A helical minibinder against TsaE

The starting design was a 77-residue minibinder that laid its first and third helices against TsaE, a tRNA threonylcarbamoyladenosine biosynthesis protein from a Saprospiraceae bacterium.

Target: MKITEMLEVSLYMIKTYTICSVAEMHALPARLVEDFPGSTVWLLSGDLGAGKTTLVQGLAQHLHAADLVTSPTFSIVQPYLLPEDRWLYHLDLYRLKSAEEAIEIGIEDYLDSGEWCVVEWPELIEPWWLSGYLRLEIRIKTDGCREVSGQLVTLD

Starting binder: QSEMIKKIRNFLLPVFIFLQKMEKDGGKNKKEDRKMLKEMLKESKEMRKKFGKESKLIEQKLSNLEKVLEELIKELQ

In silico complex, binder last:
């Protein structure tokens, strides 16, 4: 039994979306916000090329994000400024080797901040994370469409 | 509630790190690992007894952890 399987939670209803184009993936976040209101921490899983970054771009557009402040890009965290001095943090943990490295970049502060956070490759944090979040999984179907499943994980 | 969440998170994180390391290293120190697993199991049960009624998520995560710890303890006899 793998460690990640031991901490999976199956208490909550799953909603599924079939997405068959880049445009549909880009539009999906508006539906997700409507279907899962109040969840601003999104943990996003899927293989390389599944559409995770397209989904994040769609969310940023839905939230009316401004362009990023230009500076040398740090590959782990990308901030997007939102209206009313709020933020969307796009975190990509693909290159991290351990939960300790996630702690070192301040992952707890981001996820506890009350700002929008989308975390790609969340496997290093989800087993020990207890605050509420939306779990999103993108699966590539045999016909090339994507199946996106969303599950609200909450302390209730 | 925020203090409860941070307390349980501060327990789960080291457990997750230890279990990941055991999975990679193949358990060179079986006796010490077994002792550590028993201590973690005891603490998880106490934490679940104290906080499990507050949240179905907490109850399920700690219960699942305890099942895995019990299986690992048996394997490391």
């Amino acid at each position: 039994m793998k460690i990640t399987e031991m901490l999976e939670v199956s208490l909550y209803m799953i909603k599924t979306y079939t997405i068959c184009s880049v445009a549909e993936m880009h539009a999906l976040p508006a539906r997700l916000v409507e279907d899962f209101p109040g969840s601003t921490v999104w943990l996003l899983s899927g293989d390389l090329g599944a559409g995770k970054t397209t989904l994040v771009q769609g969310l940023a557009q839905h939230l009316h994000a401004a362009d990023l402040v230009t500076s040398p890009t740090f590959s782990i965290v990308q901030p997007y400024l939102l209206p009313e001095d709020r933020w969307l943090y796009h975190l990509d943990l693909y290159r991290l080797k351990s939960a300790e490295e996630a702690i070192e970049i301040g992952i707890e502060d981001y996820l506890d901040s009350g700002e929008w956070c989308v975390v790609e490759w969340p496997e290093l944090i989800e087993p020990w994370w207890l605050s509420g979040y939306l779990r999103l999984e993108i699966r590539i179907k045999t016909d090339g469409c994507r199946e996106v499943s969303g599950q609200l994980v909450t302390l209730d | 509630q925020s203090e409860m969440i941070k307390k349980i998170r501060n327990f789960l994180l080291p457990v997750f790190i230890f279990l990941q390391k055991m999975e990679k290293d193949g358990g060179k120190n079986k006796k010490e690992d077994r002792k550590m697993l028993k201590e973690m199991l005891k603490e998880s049960k106490e934490m679940r007894k104290k906080f499990g009624k507050e949240s179905k998520l907490i109850e399920q995560k700690l219960s699942n952890l305890e099942k895995v710890l019990e299986e690992l303890i048996k394997e490391l006899q």

On the first helix, R9 formed salt bridges with target E108 and D112, while L12, L13 and F16 gathered around target W128. On the third, L57 lay among target V9, L130 and V153 to L155, and K61 hydrogen-bonded to the backbone of target E126 and W129. All structures here, and all verdicts on whether binding rose, fell or held, came from computation rather than measurement. Mutations were always in the binder, each set made on the running best.

1. The mutant L13→Q, S55→V, Q60→N ranked lower than the start. Q13 added a hydrogen bond to target E108, but V55 lost serine's bond to the backbone of target L155, and the shorter N60 no longer held target V9 and L11. The new bond apparently did not cover the losses.

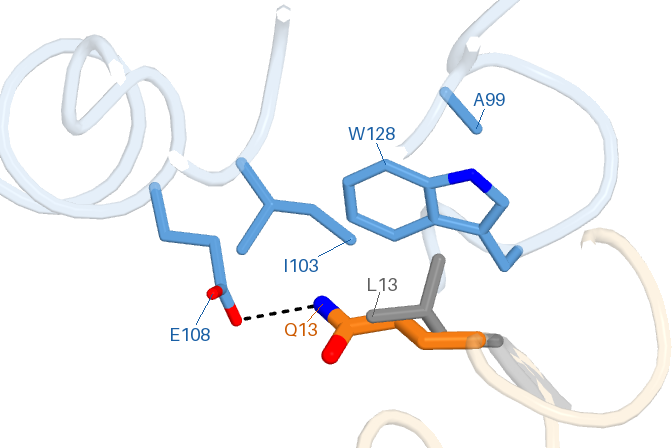
L13→Q near target I103, E108 and W128, with the old side chain gray, the new one orange and target residues blue. Each close-up shows one of several predicted models, with close polar atoms joined by dashes; only those that persist from model to model count as bonds in the text.

2. With F16→P, I17→M and L57→F, computed binding went down sharply, and the binder could not be placed reliably. F16 had filled a largely hydrophobic site formed by target I3, A99, L124, P127 and W128. Proline removed that ring and could have disrupted the helix, though the other mutations may have contributed.

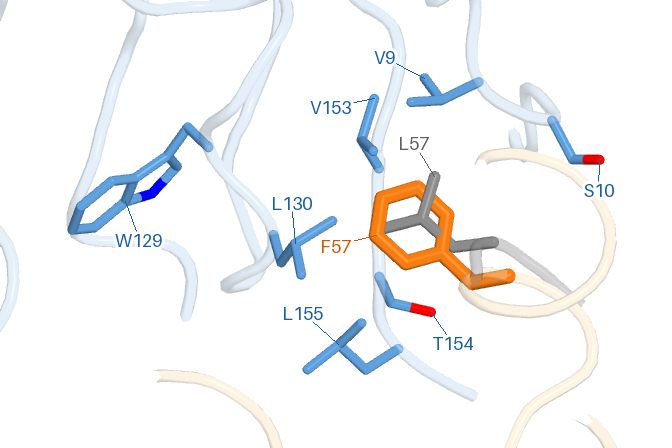
L57→F among target V9, L130, V153 and L155.

3. L13→V with E23→W ranked lower. Valine still met target I103 and W128, whereas tryptophan lost the glutamate's contact with target I3. That loss, or valine's weaker preference for helices, might explain the drop.

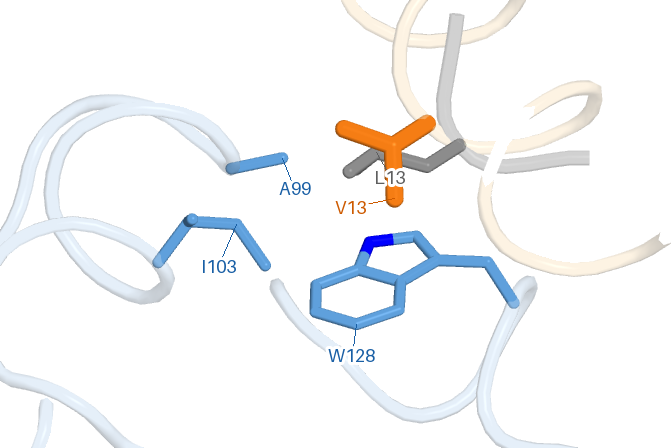
L13→V beside target A99, I103 and W128.

4. F16→M and Q60→E sent computed binding far down. Methionine kept target I3, P127 and W128 but let go of A99 and L124, and E60 only brushed target V9 and S10. A flexible chain seemed a poor substitute for the broad ring, although it was not tested alone.

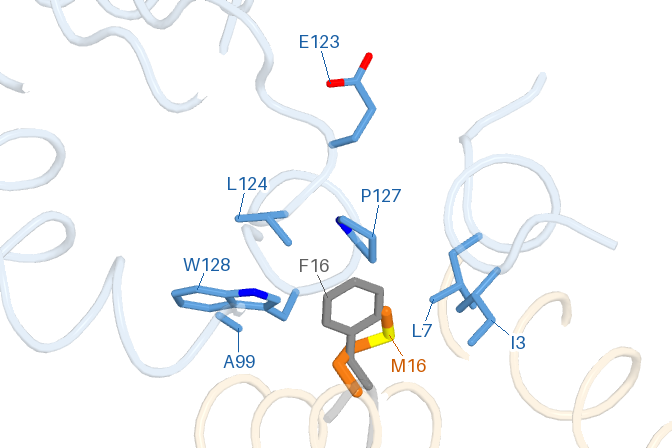
F16→M among target I3, A99, L124, P127 and W128.

5. The mutant E23→T, Q60→N also ranked lower. Threonine preserved the contact with target I3, while asparagine again fell short of target V9 and L11. This suggested that glutamine's extra methylene gave useful reach.

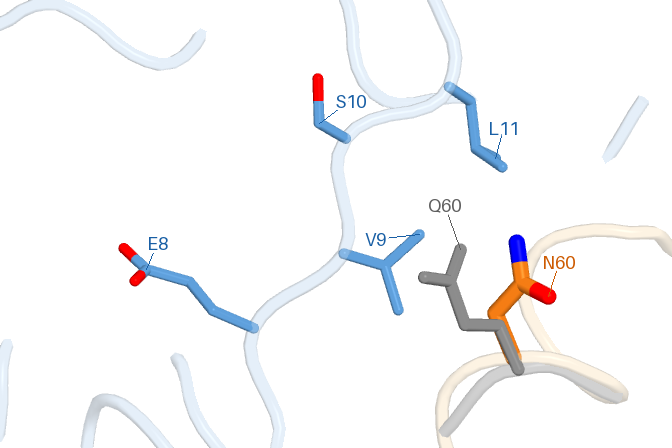
Q60→N beside target V9, S10 and L11.

6. L19→M with Q20→S left computed binding essentially unchanged. M19 kept target I3 and added M6, while the small S20 only grazed target I3. Either the effects cancelled or this edge of the interface mattered little.

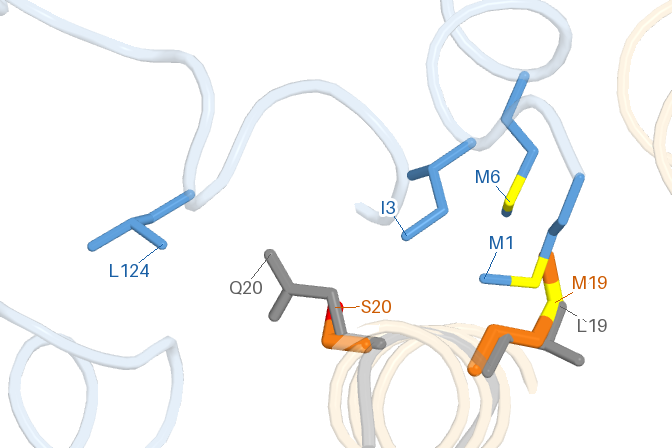
L19→M and Q20→S near target M1, I3 and M6.

7. After L57→I and Q60→Y, computed binding went down. Isoleucine retained target L130, V153 and T154 but lost V9 and L155, and tyrosine found no lasting partner. Leucine branches farther from the backbone, which may have helped it span this groove.

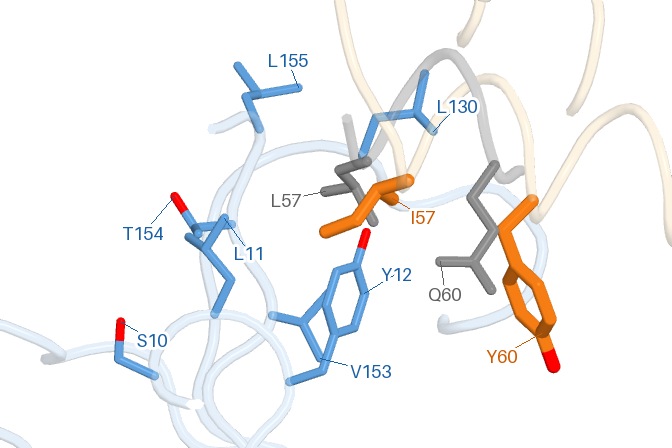
L57→I and Q60→Y near target L11, L130, V153 and L155.

8. R9→M with I58→P ranked far lower. Methionine touched target W129 and L130 but, being uncharged, gave up the salt bridges to target E108 and D112. P58 exchanged target L155 for L130, and binder S55 and L57 also stopped resting against L155. Lost charge pairing and a proline-distorted helix were both plausible causes.

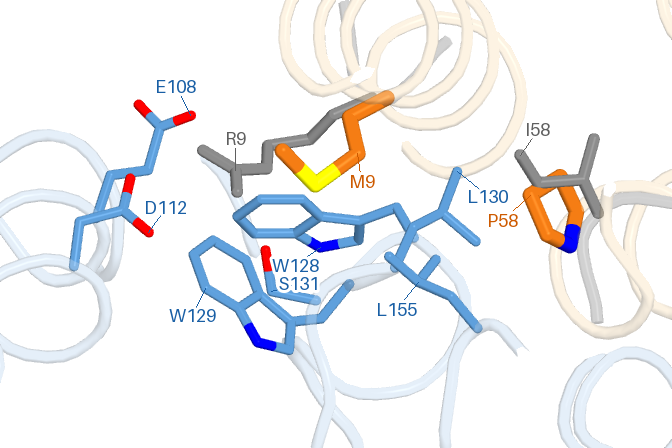
R9→M and I58→P with target E108, D112, L130 and L155.

9. Computed binding went down for L13→V with L57→T. V13 again kept leucine's partners. T57 hydrogen-bonded to the backbone of target T154 but lost target V9, L130 and L155, probably a poor exchange in a hydrophobic groove.

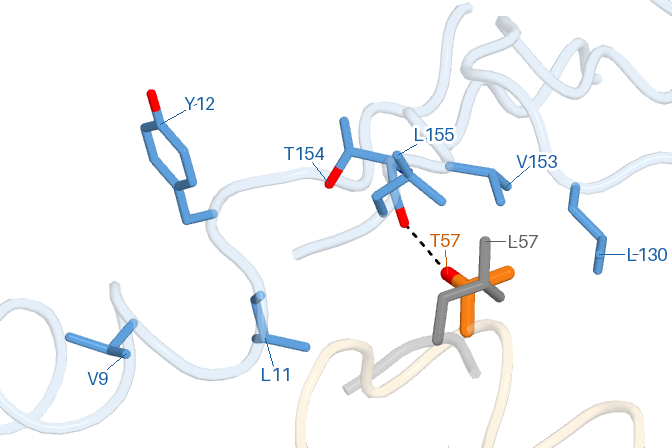
L57→T among target V9, L130, T154 and L155.

10. The mutant Q20→E, E23→D ranked level with the start, which remained the running best. E20 traded its contact with target I3 for a hydrogen bond to the backbone of target A99, and D23 only skimmed target M1 and I3. This rim appeared to tolerate some polar exchanges.

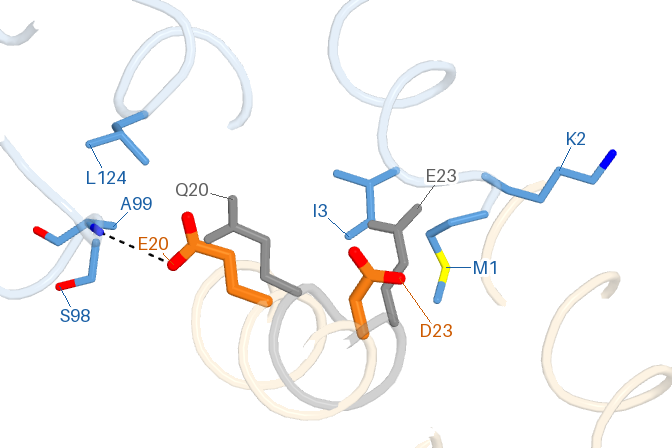
Q20→E and E23→D near target M1, I3 and A99.

11. L12→I and L19→H brought computed binding down steeply. I12 still met target W128 and L130, and H19 still met target I3. Elsewhere, several contacts shifted, including the loss of binder K61's bond to target W129, but they did not clearly explain so large a fall.

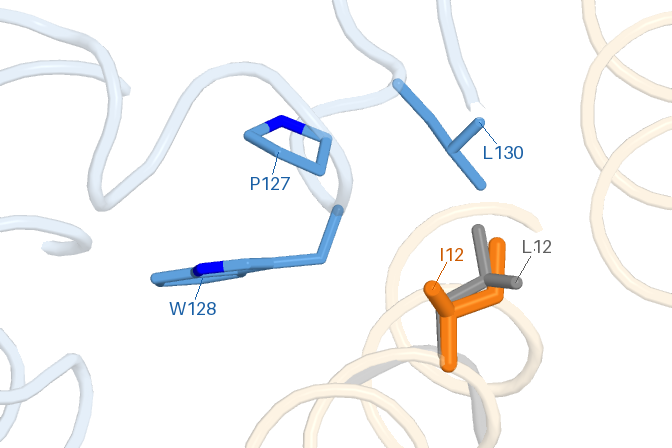
L12→I beside target P127, W128 and L130.

12. The mutant L13→A, L65→M ranked higher and became the running best. Alanine released target I103 but kept W128, and M65 moved from target M6 to L7. Binder F16 exchanged target I3 for T4 and L7. A small, helix-friendly residue may have let the binder settle differently, though the methionine could equally have been responsible.

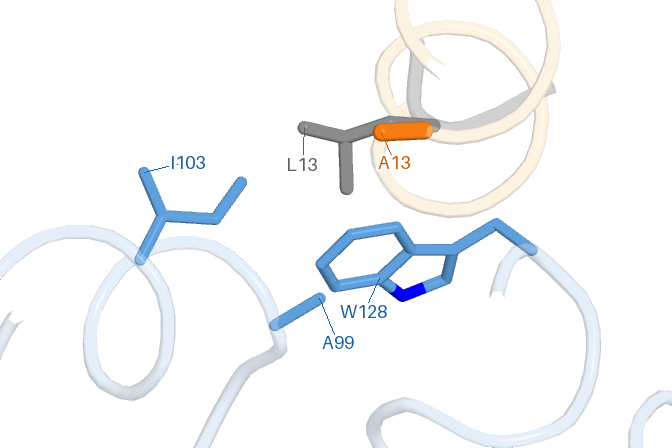
L13→A beside target A99, I103 and W128.

13. R9→V with L57→W ranked far lower than this new running best, and no dependable bound arrangement emerged. Valine could not replace arginine's salt bridges to target E108 and D112, and tryptophan may have been too bulky for leucine's groove beside target L130 and V153.

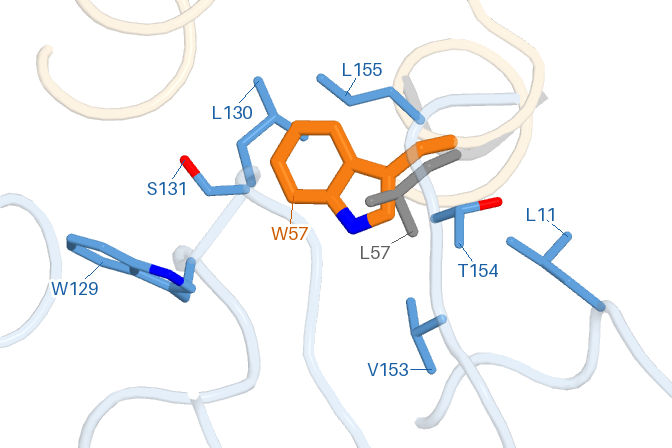
L57→W laid onto the earlier design's pose, near target L130, V153 and L155.

14. With K61→R and L72→F, computed binding went up, and both mutations were carried forward. Arginine lost target V9 but kept lysine's hydrogen bonds to target E126, W129 and Y133 and added one to the backbone of P127. F72 reached target K2, where leucine had made no lasting contact. Either the extra bond or the extended interface could have helped.

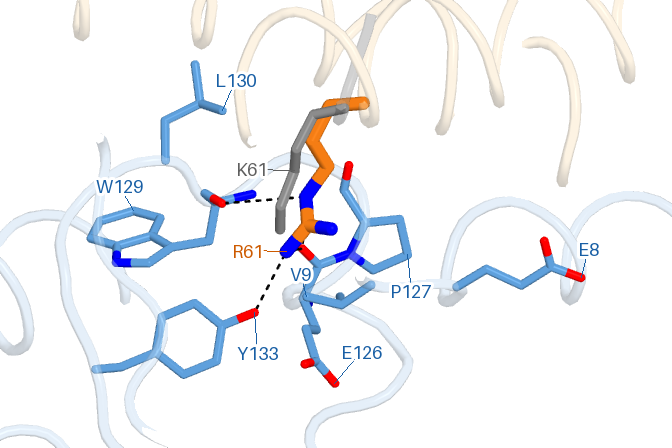
K61→R among target E126, P127, W129 and Y133.

15. The mutant R9→I, L19→I, Q20→H ranked lower. I9 lay against target W128, W129 and L130 but forfeited the salt bridges. I19 lost its faint contacts, and H20 lost the bond that glutamine now made to the backbone of target A99. Once more, hydrophobic contact at position 9 did not seem to replace charge.

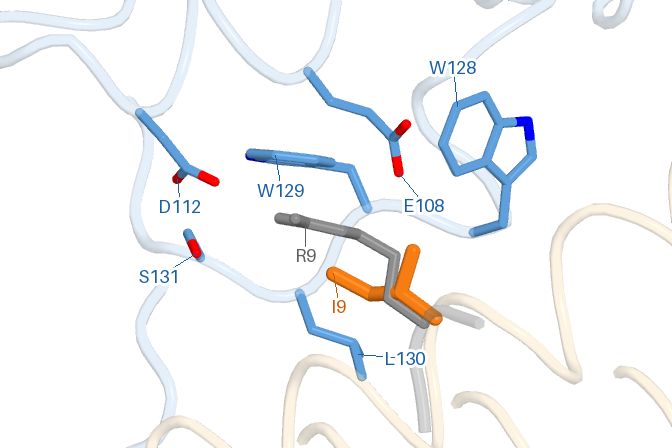
R9→I near target E108, D112, W128 and W129.

16. L12→V and Q20→M took computed binding down. The shorter valine kept target W128 but no longer reached L130. Methionine stayed against target I3, losing target S98 and the hydrogen bond to A99. Each mutation thinned the interface, and either could have cost rank.

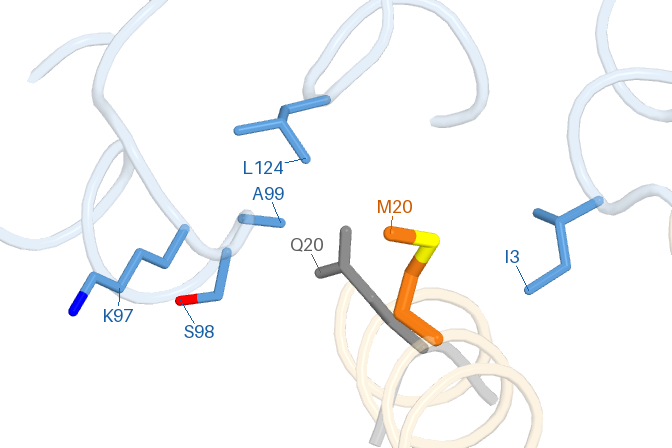
Q20→M near target I3, S98 and A99.

17. For F16→R with I58→Y, computed binding went far down, leaving the binder's position uncertain. Arginine would have put a charge into the hydrophobic site by target L124 and W128, a likely penalty. Tyrosine also replaced a compact contact with target L155.

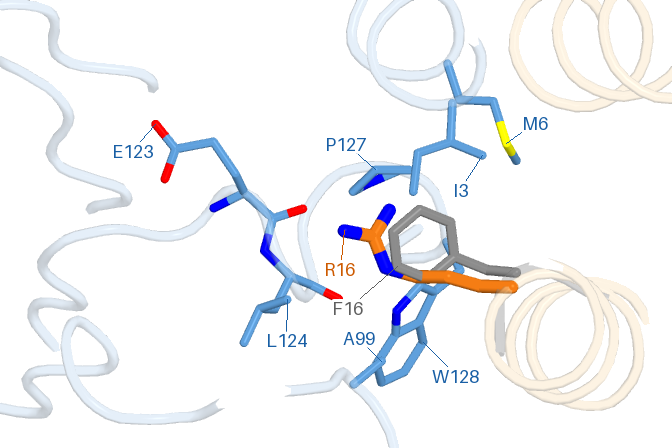
F16→R laid onto the earlier design's pose, near target I3, L124, P127 and W128.

18. L57→M, Q60→N and R61→P together ranked far lower, with no trustworthy model of the complex. Proline could not supply arginine's hydrogen bonds to target E126, P127, W129 and Y133, and may have kinked the helix. The simultaneous changes facing target L130 and V9 prevented a firm attribution.

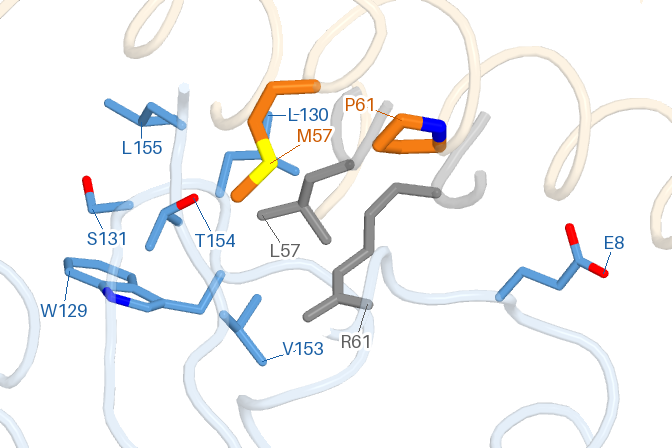
R61→P and L57→M near target W129, L130, V153 and L155.

19. The mutant F51→Y, K56→P, R61→K ranked higher and became the running best. The restored lysine regained target V9 and kept the bonds to target E126, W129 and Y133, so arginine's bond to P127 was dispensable here. Position 51 stayed clear of the target, and P56 only brushed target L11, L155 and D156. Proline may have steadied the start of the third helix, but the contacts left the gain largely unexplained.

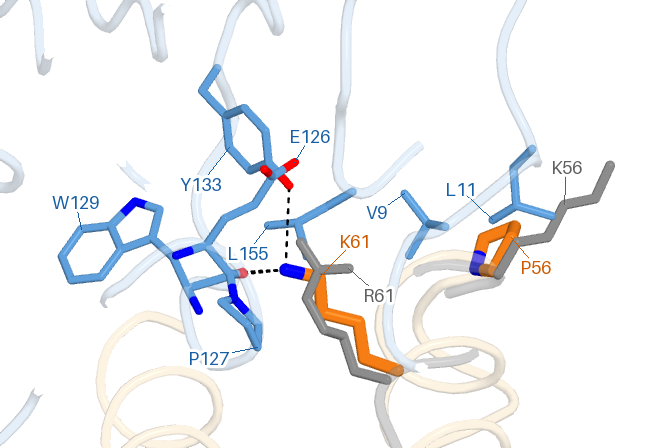
R61→K and K56→P with target V9, E126, W129, Y133 and L155.

That mutant was the best overall and ranked far higher than the start, with a confidently predicted interface. It carried L13→A, F51→Y, K56→P, L65→M and L72→F, with lysine back at position 61.

Final binder: QSEMIKKIRNFLAPVFIFLQKMEKDGGKNKKEDRKMLKEMLKESKEMRKKYGKESPLIEQKLSNMEKVLEEFIKELQ

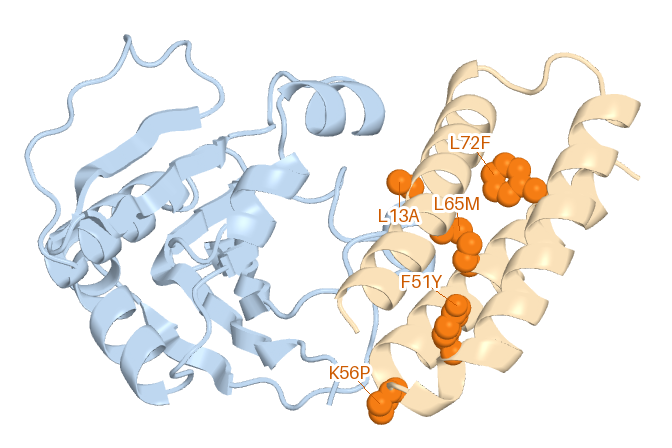
The final complex, with the target pale blue, the binder pale orange and side chains that differ from the start as orange spheres.

So what did this target want? Mutations always came in groups, so each preference was an inference. On the binder's first helix, the predictions favored arginine at 9 for target E108 and D112, leucine at 12 across target W128 and L130, and phenylalanine at 16 in the hydrophobic site by target L124 and P127, with a small alanine at 13. On the third, they favored leucine at 57 in the groove by target L130 and V153, glutamine at 60 to reach target V9, and lysine or arginine at 61 to donate hydrogen bonds to the target backbone. Methionine at 65 and phenylalanine at 72 accompanied gains and ended up against target L7 and I3, while binder positions 19, 20 and 23 accepted some substitutions.

The predictions argued against removing the charge at 9, replacing the ring at 16, or reshaping the leucines at 12 and 57. Proline suited the final design at 56, where the third helix began, but every mutant with proline inside a helix, at 16, 58 or 61, ranked far lower.